# Fitting a helical minibinder to a DUF2378 family protein

This site poses a problem of mixed chemistry. Leucine, methionine and phenylalanine side chains lie among arginines and histidines, so a binder must cover nonpolar surface without leaving nearby polar groups buried and unpaired. The target is a DUF2378 family protein from Archangiaceae, and the binder is a helical miniprotein of 69 residues. All structures and binding outcomes here are computer predictions, not measurements.

Target sequence: MSRVCHGDMEQHTHSAWSTSHHAIRREPVVFGHALEHLLADVELLQPRAQEALAGLGLSLHEPLHAAYPGAVWVGAIHVLSDALYPHLSPSRAHVALGRRFMEKTLQSRLGAAMNAHARAIGPERMLSRLSHQFRMMNNFLGVSVHERPAHAGWELVIRPLPEFLLLPGVHGEPPHFTRGALTTAFQAAGVSGVRMNLVDHDATLGASVFHVTF

Starting binder: MSLREQLREAYDRLVEEAKEAGAKPELIKIAQKVRDDYVDELIRSGIKSVNDDALHIMKEWILFFTPSD

The predicted pose of the binder on its target:
């Protein structure tokens, strides 16, 4: 019994205005303004690291493009974590880079405005709105959040959107980079007790699951 | 019309769409307050026209401030 049912028109998303589908691009991209903060002070790096970034298409002597292939984001994370934190384990280097990225973001006028708003709305609403923050930086990562039973905190899932799972080069954001960035963002918003624990990661699907308490 | 003015107009239209979708007035004021800084950031970060990327980014920015819940 797989008939089309009358009244089965359910809206399963809270994306504002239903206009979220306008101009949806089919290629996964990361936007230049996100890369600006990731690349802060990169001219101080060893020439080898600068050359590796240039090999990704990130010319440090030219203005950033409005968008880059999504794989450039992940590649830049790996190059920078290796260059800035060669003495740390990969997971710790990713956390440190995520923190650095968010600190640079928060130093911008826009980051400061986002932080002020996050402080005003509180941590639960800040968490529920993370999908918009991710979609401002890229078009290929989906974010979902739900409260765990018995007030045990929240579950945060970050993964490539379904339409990008079959595309080559889309592997999801490194989870410890995400953990470092989000922990820093919540702390800056006055949530000093935030804990963001990675409880599962599927490297094949690029999916990460965090348990968040505050 | 300059790129800045074009982006401001596009932003204002998206804010009006948020109002029509039921966004609270105090949240709309916040989105309006940050408009010029945001437009300047988009230009500085490589946006050259009011294209699909610019509209996507502006929409998600506004939604962060003006969700319908």
């Amino acid at each position: 019994m797989s008939r089309v049912c009358h009244g089965d028109m359910e809206q399963h998303t809270h994306s504002a205005w239903s206009t979220s589908h306008h101009a949806i691009r089919r290629e996964p991209v990361v936007f230049g303004h996100a890369l600006e903060h990731l690349l802060a002070d990169v001219e101080l790096l060893q020439p080898r690291a600068q050359e590796a970034l240039a090999g990704l298409g990130l010319s440090l002597h030219e203005p950033l493009h409005a968008a880059y292939p999504g794989a450039v984001w992940v590649g830049a994370i790996h190059v920078l974590s290796d260059a800035l934190y060669p003495h740390l384990s990969p997971s710790r280097a990713h956390v440190a880079l995520g923190r650095r990225f968010m600190e640079k973001t928060l130093q911008s006028r826009l980051g400061a405005a986002m932080n002020a708003h996050a402080r005003a709305i509180g941590p639960e609403r800040m968490l529920s709105r993370l999908s918009h923050q991710f979609r401002m930086m890229n078009n290929f990562l989906g974010v979902s959040v739900h409260e765990r039973p018995a007030h045990a905190g929240w579950e945060l899932v970050i993964r490539p959107l379904p339409e990008f799972l079959l595309l080559p080069g889309v592997h999801g954001e490194p989870p410890h980079f995400t953990r470092g960035a989000l922990t820093t963002a919540f702390q800056a918003a006055g949530v000093s007790g935030v804990r963001m624990n990675l409880v599962d990661h599927d490297a094949t699907l690029g999916a990460s699951v965090f348990h968040v308490t505050f | 019309m300059s790129l800045r003015e074009q982006l401001r107009e596009a932003y204002d239209r998206l804010v009006e769409e948020a109002k029509e979708a039921g966004a609270k007035p105090e949240l709309i004021k916040i989105a309006q307050k940050v408009r010029d800084d945001y437009v300047d950031e988009l230009i500085r970060s490589g946006i050259k026209s009011v294209n699909d990327d610019a509209l996507h980014i502006m929409k998600e920015w506004i939604l962060f401030f003006t969700p319908s819940d």

Each step makes one mutation in the working design, meaning the best binder so far.

## Helix 3 and the target's methionines

The first step is Glu60Ile. Binder Glu60 hydrogen-bonds to target His132, forms a salt bridge with Arg135, and rests against Arg135 and Met136. With this mutation, the complex is predicted to form less readily. The variant cannot be placed on the target reliably, so its contacts are unknown. Isoleucine probably leaves the target's polar groups without a partner. Glu60 stays.

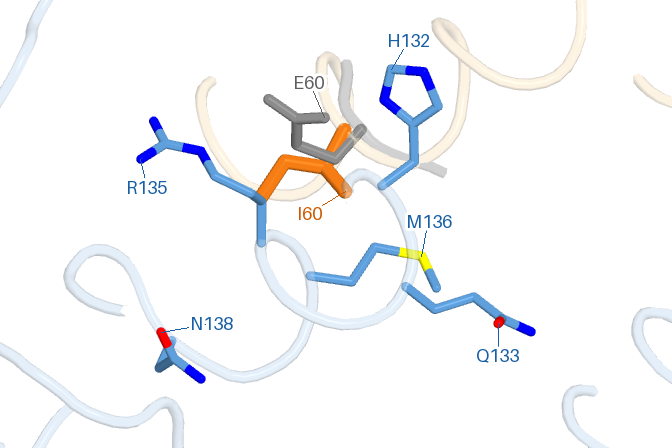
Glu60Ile laid onto the earlier design's pose, with the old side chain gray, the new one orange, and target residues including His132, Arg135 and Met136 blue. Only one of the repeated predictions is pictured each time, with dashes for its possible hydrogen bonds; the text follows the consensus of the predictions, so the two can differ.

Next door, Trp61Phe alters a side chain lying against target Leu110, Met114 and Met136. The predicted effect on binding is neutral. Phenylalanine reaches the same residues, suggesting that this patch does not need the whole indole ring, while binder His56 loses contact with target Asn139. The mutation is not kept.

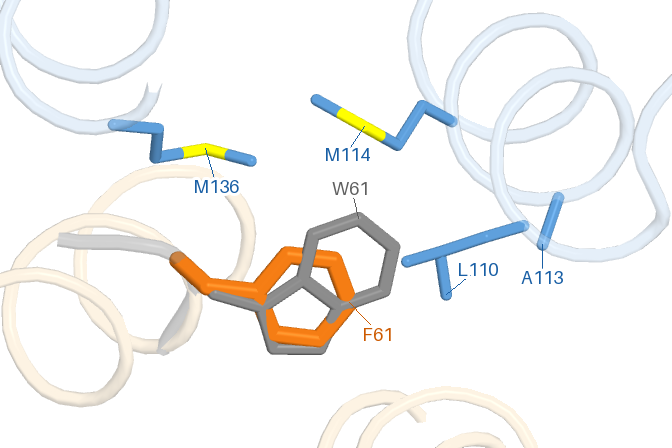
Trp61Phe beside target Leu110, Ala113, Met114 and Met136.

## The end of helix 2 and its loop

Arg44Glu reverses the charge of a binder residue that forms a salt bridge with target Glu36. The new sequence is modelled as binding about as tightly as before. Glu44 pairs with target Arg109 instead, so one salt bridge plausibly substitutes for the other. Arg44 stays.

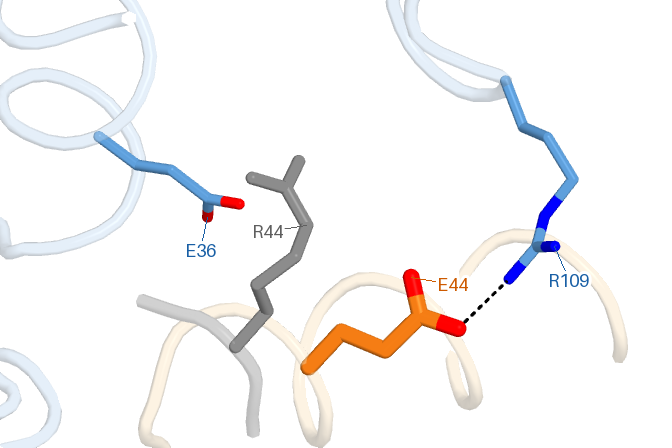
Arg44Glu with target Glu36 and Arg109.

Ile47Val shortens a loop residue that leans on target Ala66. The complex is expected to form about as readily. Valine only grazes Ala66. Elsewhere, binder Glu41 meets target His33, and binder Glu60 loses its salt bridge to target Arg135. These shifts may be minor or may cancel, and Ile47 is retained.

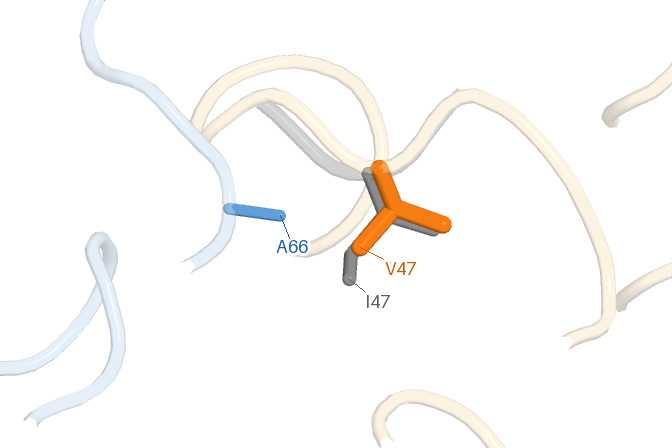
Ile47Val next to target Ala66.

Ser45Gly removes a helix 2 side chain that sits against target His33. The predicted effect on binding is large and favorable. Gly45 makes only light contact with target Gly32, His33, Leu64, His65 and Ala66, while binder Glu41 gains a hydrogen bond to His33 and is no longer close to the like-charged target Glu36. Glycine may let the helix end settle better, by freeing space or easing the turn into the loop. This variant becomes the working design.

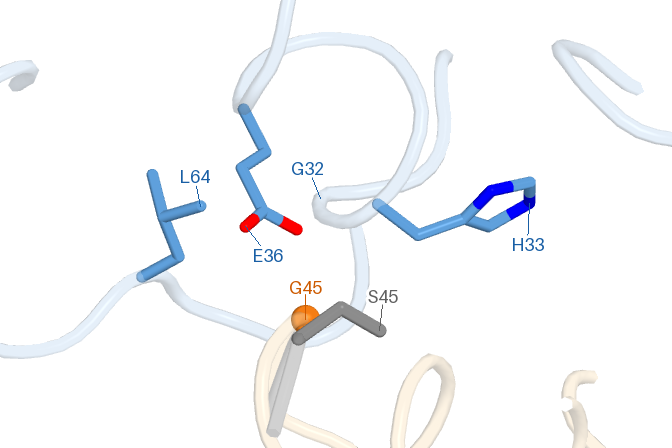
Ser45Gly among target Gly32, His33, Glu36 and Leu64.

## The tail and helix 1

Pro67Ser changes a residue just beyond helix 3, where proline rests on target Arg129. This sequence is predicted to bind more tightly. Ser67 hydrogen-bonds to target His132 and, through its backbone, to Arg129. The backbone of binder Phe65 also bonds to target His117, although binder Glu41 loses its His33 bond and again approaches Glu36. A likely reason for the gain is that the tail, freed from proline's ring, can orient its backbone toward polar partners. Ser67 is carried forward.

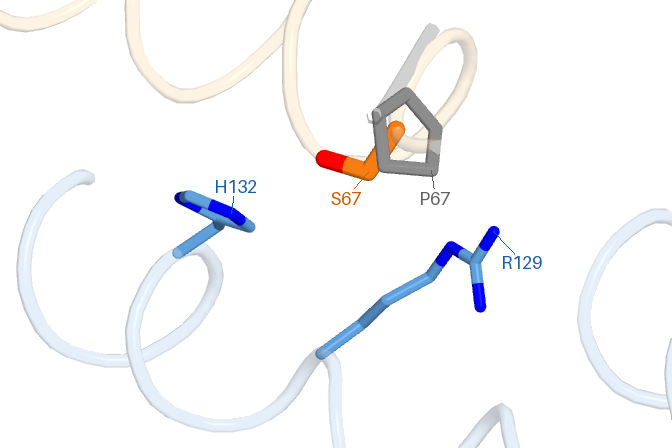
Pro67Ser with target Arg129 and His132.

On helix 1, Ala21Leu enlarges a residue that just brushes target Ser15 and Trp17. The complex is predicted to form about as readily. Leucine still only skims Trp17, which suggests that the extra bulk finds little to fill. Binder Glu17 gains contact with Trp17, and binder Asp69 bonds to target Ser128, without evident benefit. Ala21 stays.

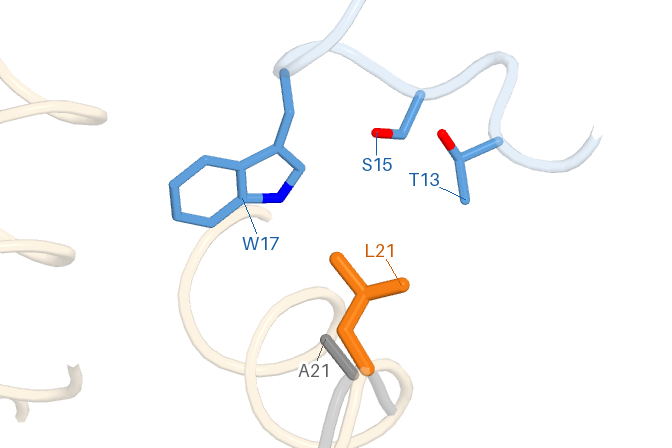
Ala21Leu near target Thr13, Ser15 and Trp17.

## Along the face of helix 3

Phe64Ala removes a ring that contacts target Met114, His117, Arg129 and Gln133, at a position whose backbone hydrogen-bonds to Arg129. The computed effect on binding is unfavorable. Alanine scarcely reaches the target, and neighboring binder Phe65 loses its contact with target Ala113 and its bond to His117. Among other shifts, binder Lys24 nears the like-charged target Arg125. The ring probably both fills this surface and steadies the helix end, so Phe64 stays.

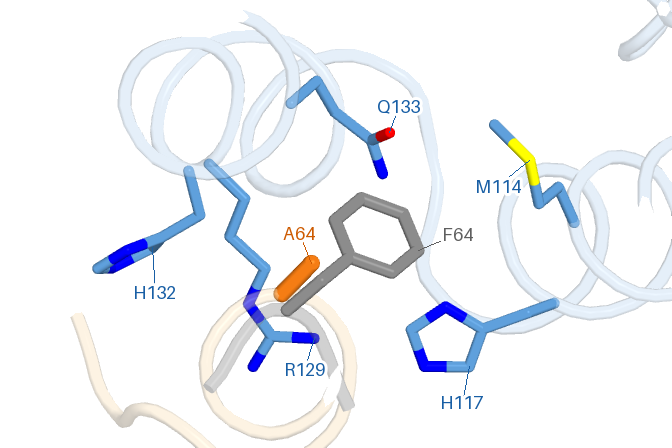
Phe64Ala facing target Met114, His117, Arg129, His132 and Gln133.

Trp61Ile puts a branched aliphatic side chain where the indole meets target Leu110, Met114 and Met136. The resulting sequence is predicted to bind more tightly. Ile61 keeps Leu110 and Met136 but gives up Met114, and binder Glu41 again moves clear of target Glu36. Since phenylalanine is neutral here, isoleucine's compact shape may seat the helix better than either ring does. Ile61 joins the working design.

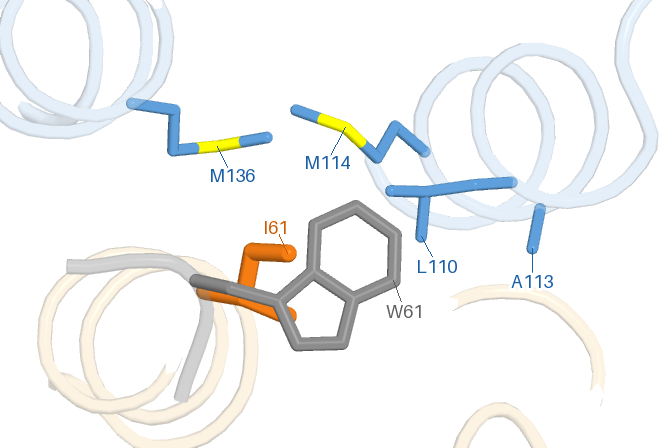
Trp61Ile beside target Leu110, Ala113, Met114 and Met136.

Asp53Glu lengthens an acidic residue that, in the working design, lies against target Phe31. The complex is expected to form about as readily. Glu53 keeps both the contact and the charge, so the added methylene seems to offer nothing new. Asp53 is retained.

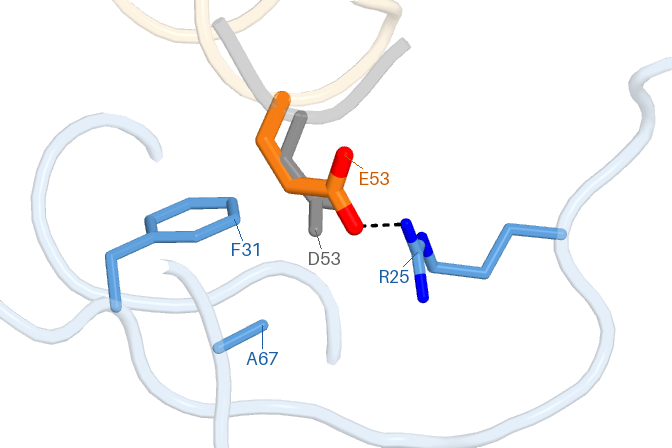
Asp53Glu with target Arg25, Phe31 and Ala67.

## Where helix 3 meets the tail

Ser67Gln revisits the tail, where the serine now shows only its backbone hydrogen bond to target Arg129. The predicted effect on binding is negligible. Glutamine keeps that bond, lies along Arg129 and hydrogen-bonds to target Ser128 and His132, while binder Asp40 pairs with target Arg109. The richer contacts do not explain the flat result, though ordering a long polar side chain may cost what it gains. Ser67 stays.

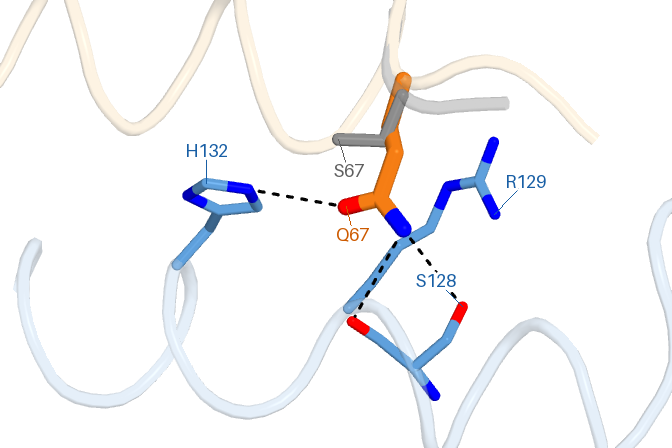
Ser67Gln with target Ser128, Arg129 and His132.

Phe65His introduces a polar ring where phenylalanine touches target Ala113, Met114 and His117 and bonds to His117 through its backbone. This sequence is modelled as binding with about unchanged tightness. His65 keeps only the packing against His117, and binder Ile61 loses target Leu110. However, binder Val34 and Tyr38 now reach Ala113, and Tyr38 also meets Met114, so helix 2 may compensate. Phe65 is retained.

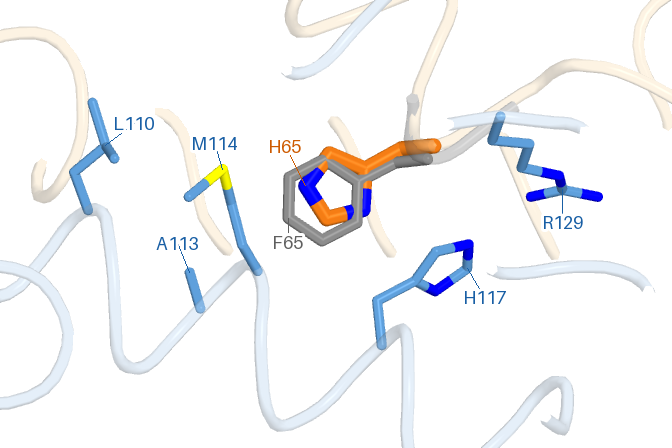
Phe65His near target Leu110, Ala113, Met114, His117 and Arg129.

## The flanking helices

Glu17Gln neutralizes a helix 1 residue that rests on the target's Trp17. The complex is predicted to form about as readily. Glutamine sits against the same ring, suggesting that this contact does not depend on charge. The binder keeps Glu17.

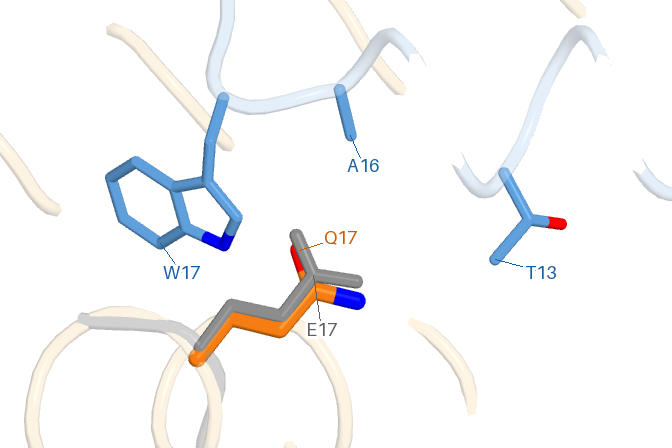
Glu17Gln beside target Thr13, Ala16 and Trp17.

On helix 2, Tyr38Val replaces a large aromatic residue in contact with target Leu110. The predicted effect on binding is favorable. Valine still touches Leu110, and binder Asp37 now does too, while binder Glu41 loses a hydrogen bond to target Ser108. The smaller side chain may let helix 2 fit more closely around the leucine. Val38 is carried forward.

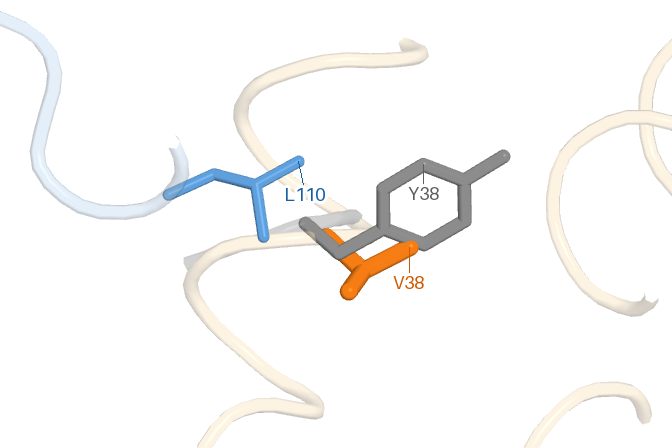
Tyr38Val against target Leu110.

## Around target His132

Glu60Asp shortens the binder acid that hydrogen-bonds to target His132, pairs with Arg135 and touches Met136. This sequence is expected to bind about as tightly. Aspartate loses the salt bridge but keeps the hydrogen bond and lies against His132, Arg135 and Met136. Set beside Glu60Ile, this suggests that a polar partner for His132 matters more than the bridge itself. Glu60 stays.

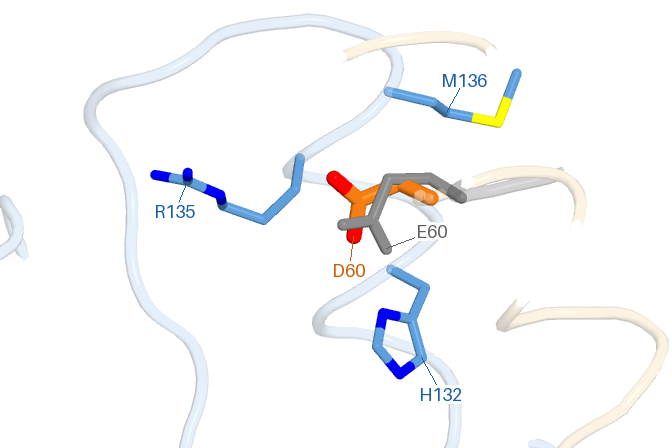
Glu60Asp with target His132, Arg135 and Met136.

Leu63Thr places a smaller, more polar residue where leucine leans on target His132. The complex is predicted to form about as readily. Threonine maintains the contact, so leucine's full nonpolar bulk appears unnecessary. The working design is unchanged.

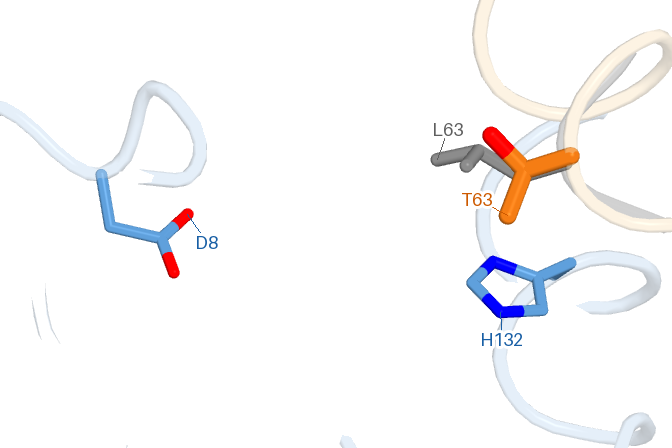
Leu63Thr near target Asp8 and His132.

Leu63Phe instead offers target His132 an aromatic ring in place of that leucine. The computed effect on binding is neutral. Phenylalanine also rests on His132 and finds no other partner, as would be expected of a tolerant position at the rim. Leu63 stays.

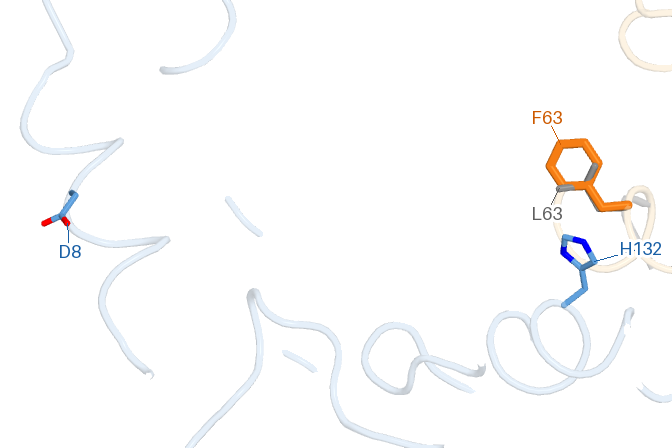
Leu63Phe near target Asp8 and His132.

## The whole interface

The best design overall combines Tyr38Val, Ser45Gly, Trp61Ile and Pro67Ser. It is predicted to bind far better than the start, and its interface is modelled with confidence.

Final binder: MSLREQLREAYDRLVEEAKEAGAKPELIKIAQKVRDDVVDELIRGGIKSVNDDALHIMKEIILFFTSSD

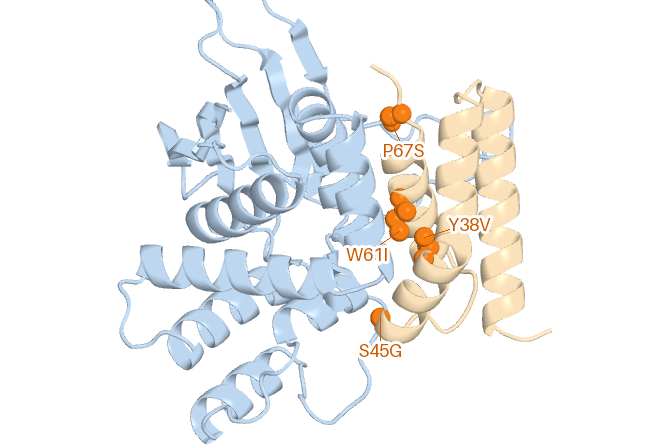
The final complex, with the target pale blue, the binder pale orange, and side chains that differ from the start as orange spheres.

The predictions favor an interface carried by binder helix 3, with an acidic side chain at position 60 that can hydrogen-bond to target His132, and a large ring at 64 against target Met114, His117, Arg129 and Gln133. Around target Leu110 they prefer compact, branched nonpolar residues: isoleucine at binder position 61 and valine at 38. They strongly favor glycine over serine at 45, beside target His33, and prefer serine or glutamine at 67, where the backbone can bond to target Arg129.

Binder positions 17, 21, 44, 47, 53, 63 and 65 tolerate the substitutions tried, and added contacts alone do not assure better predicted binding. The changes to avoid, on these predictions, are making position 60 nonpolar, stripping the ring from 64, restoring bulky aromatics at 38 or 61, and stiffening the tail with proline at 67.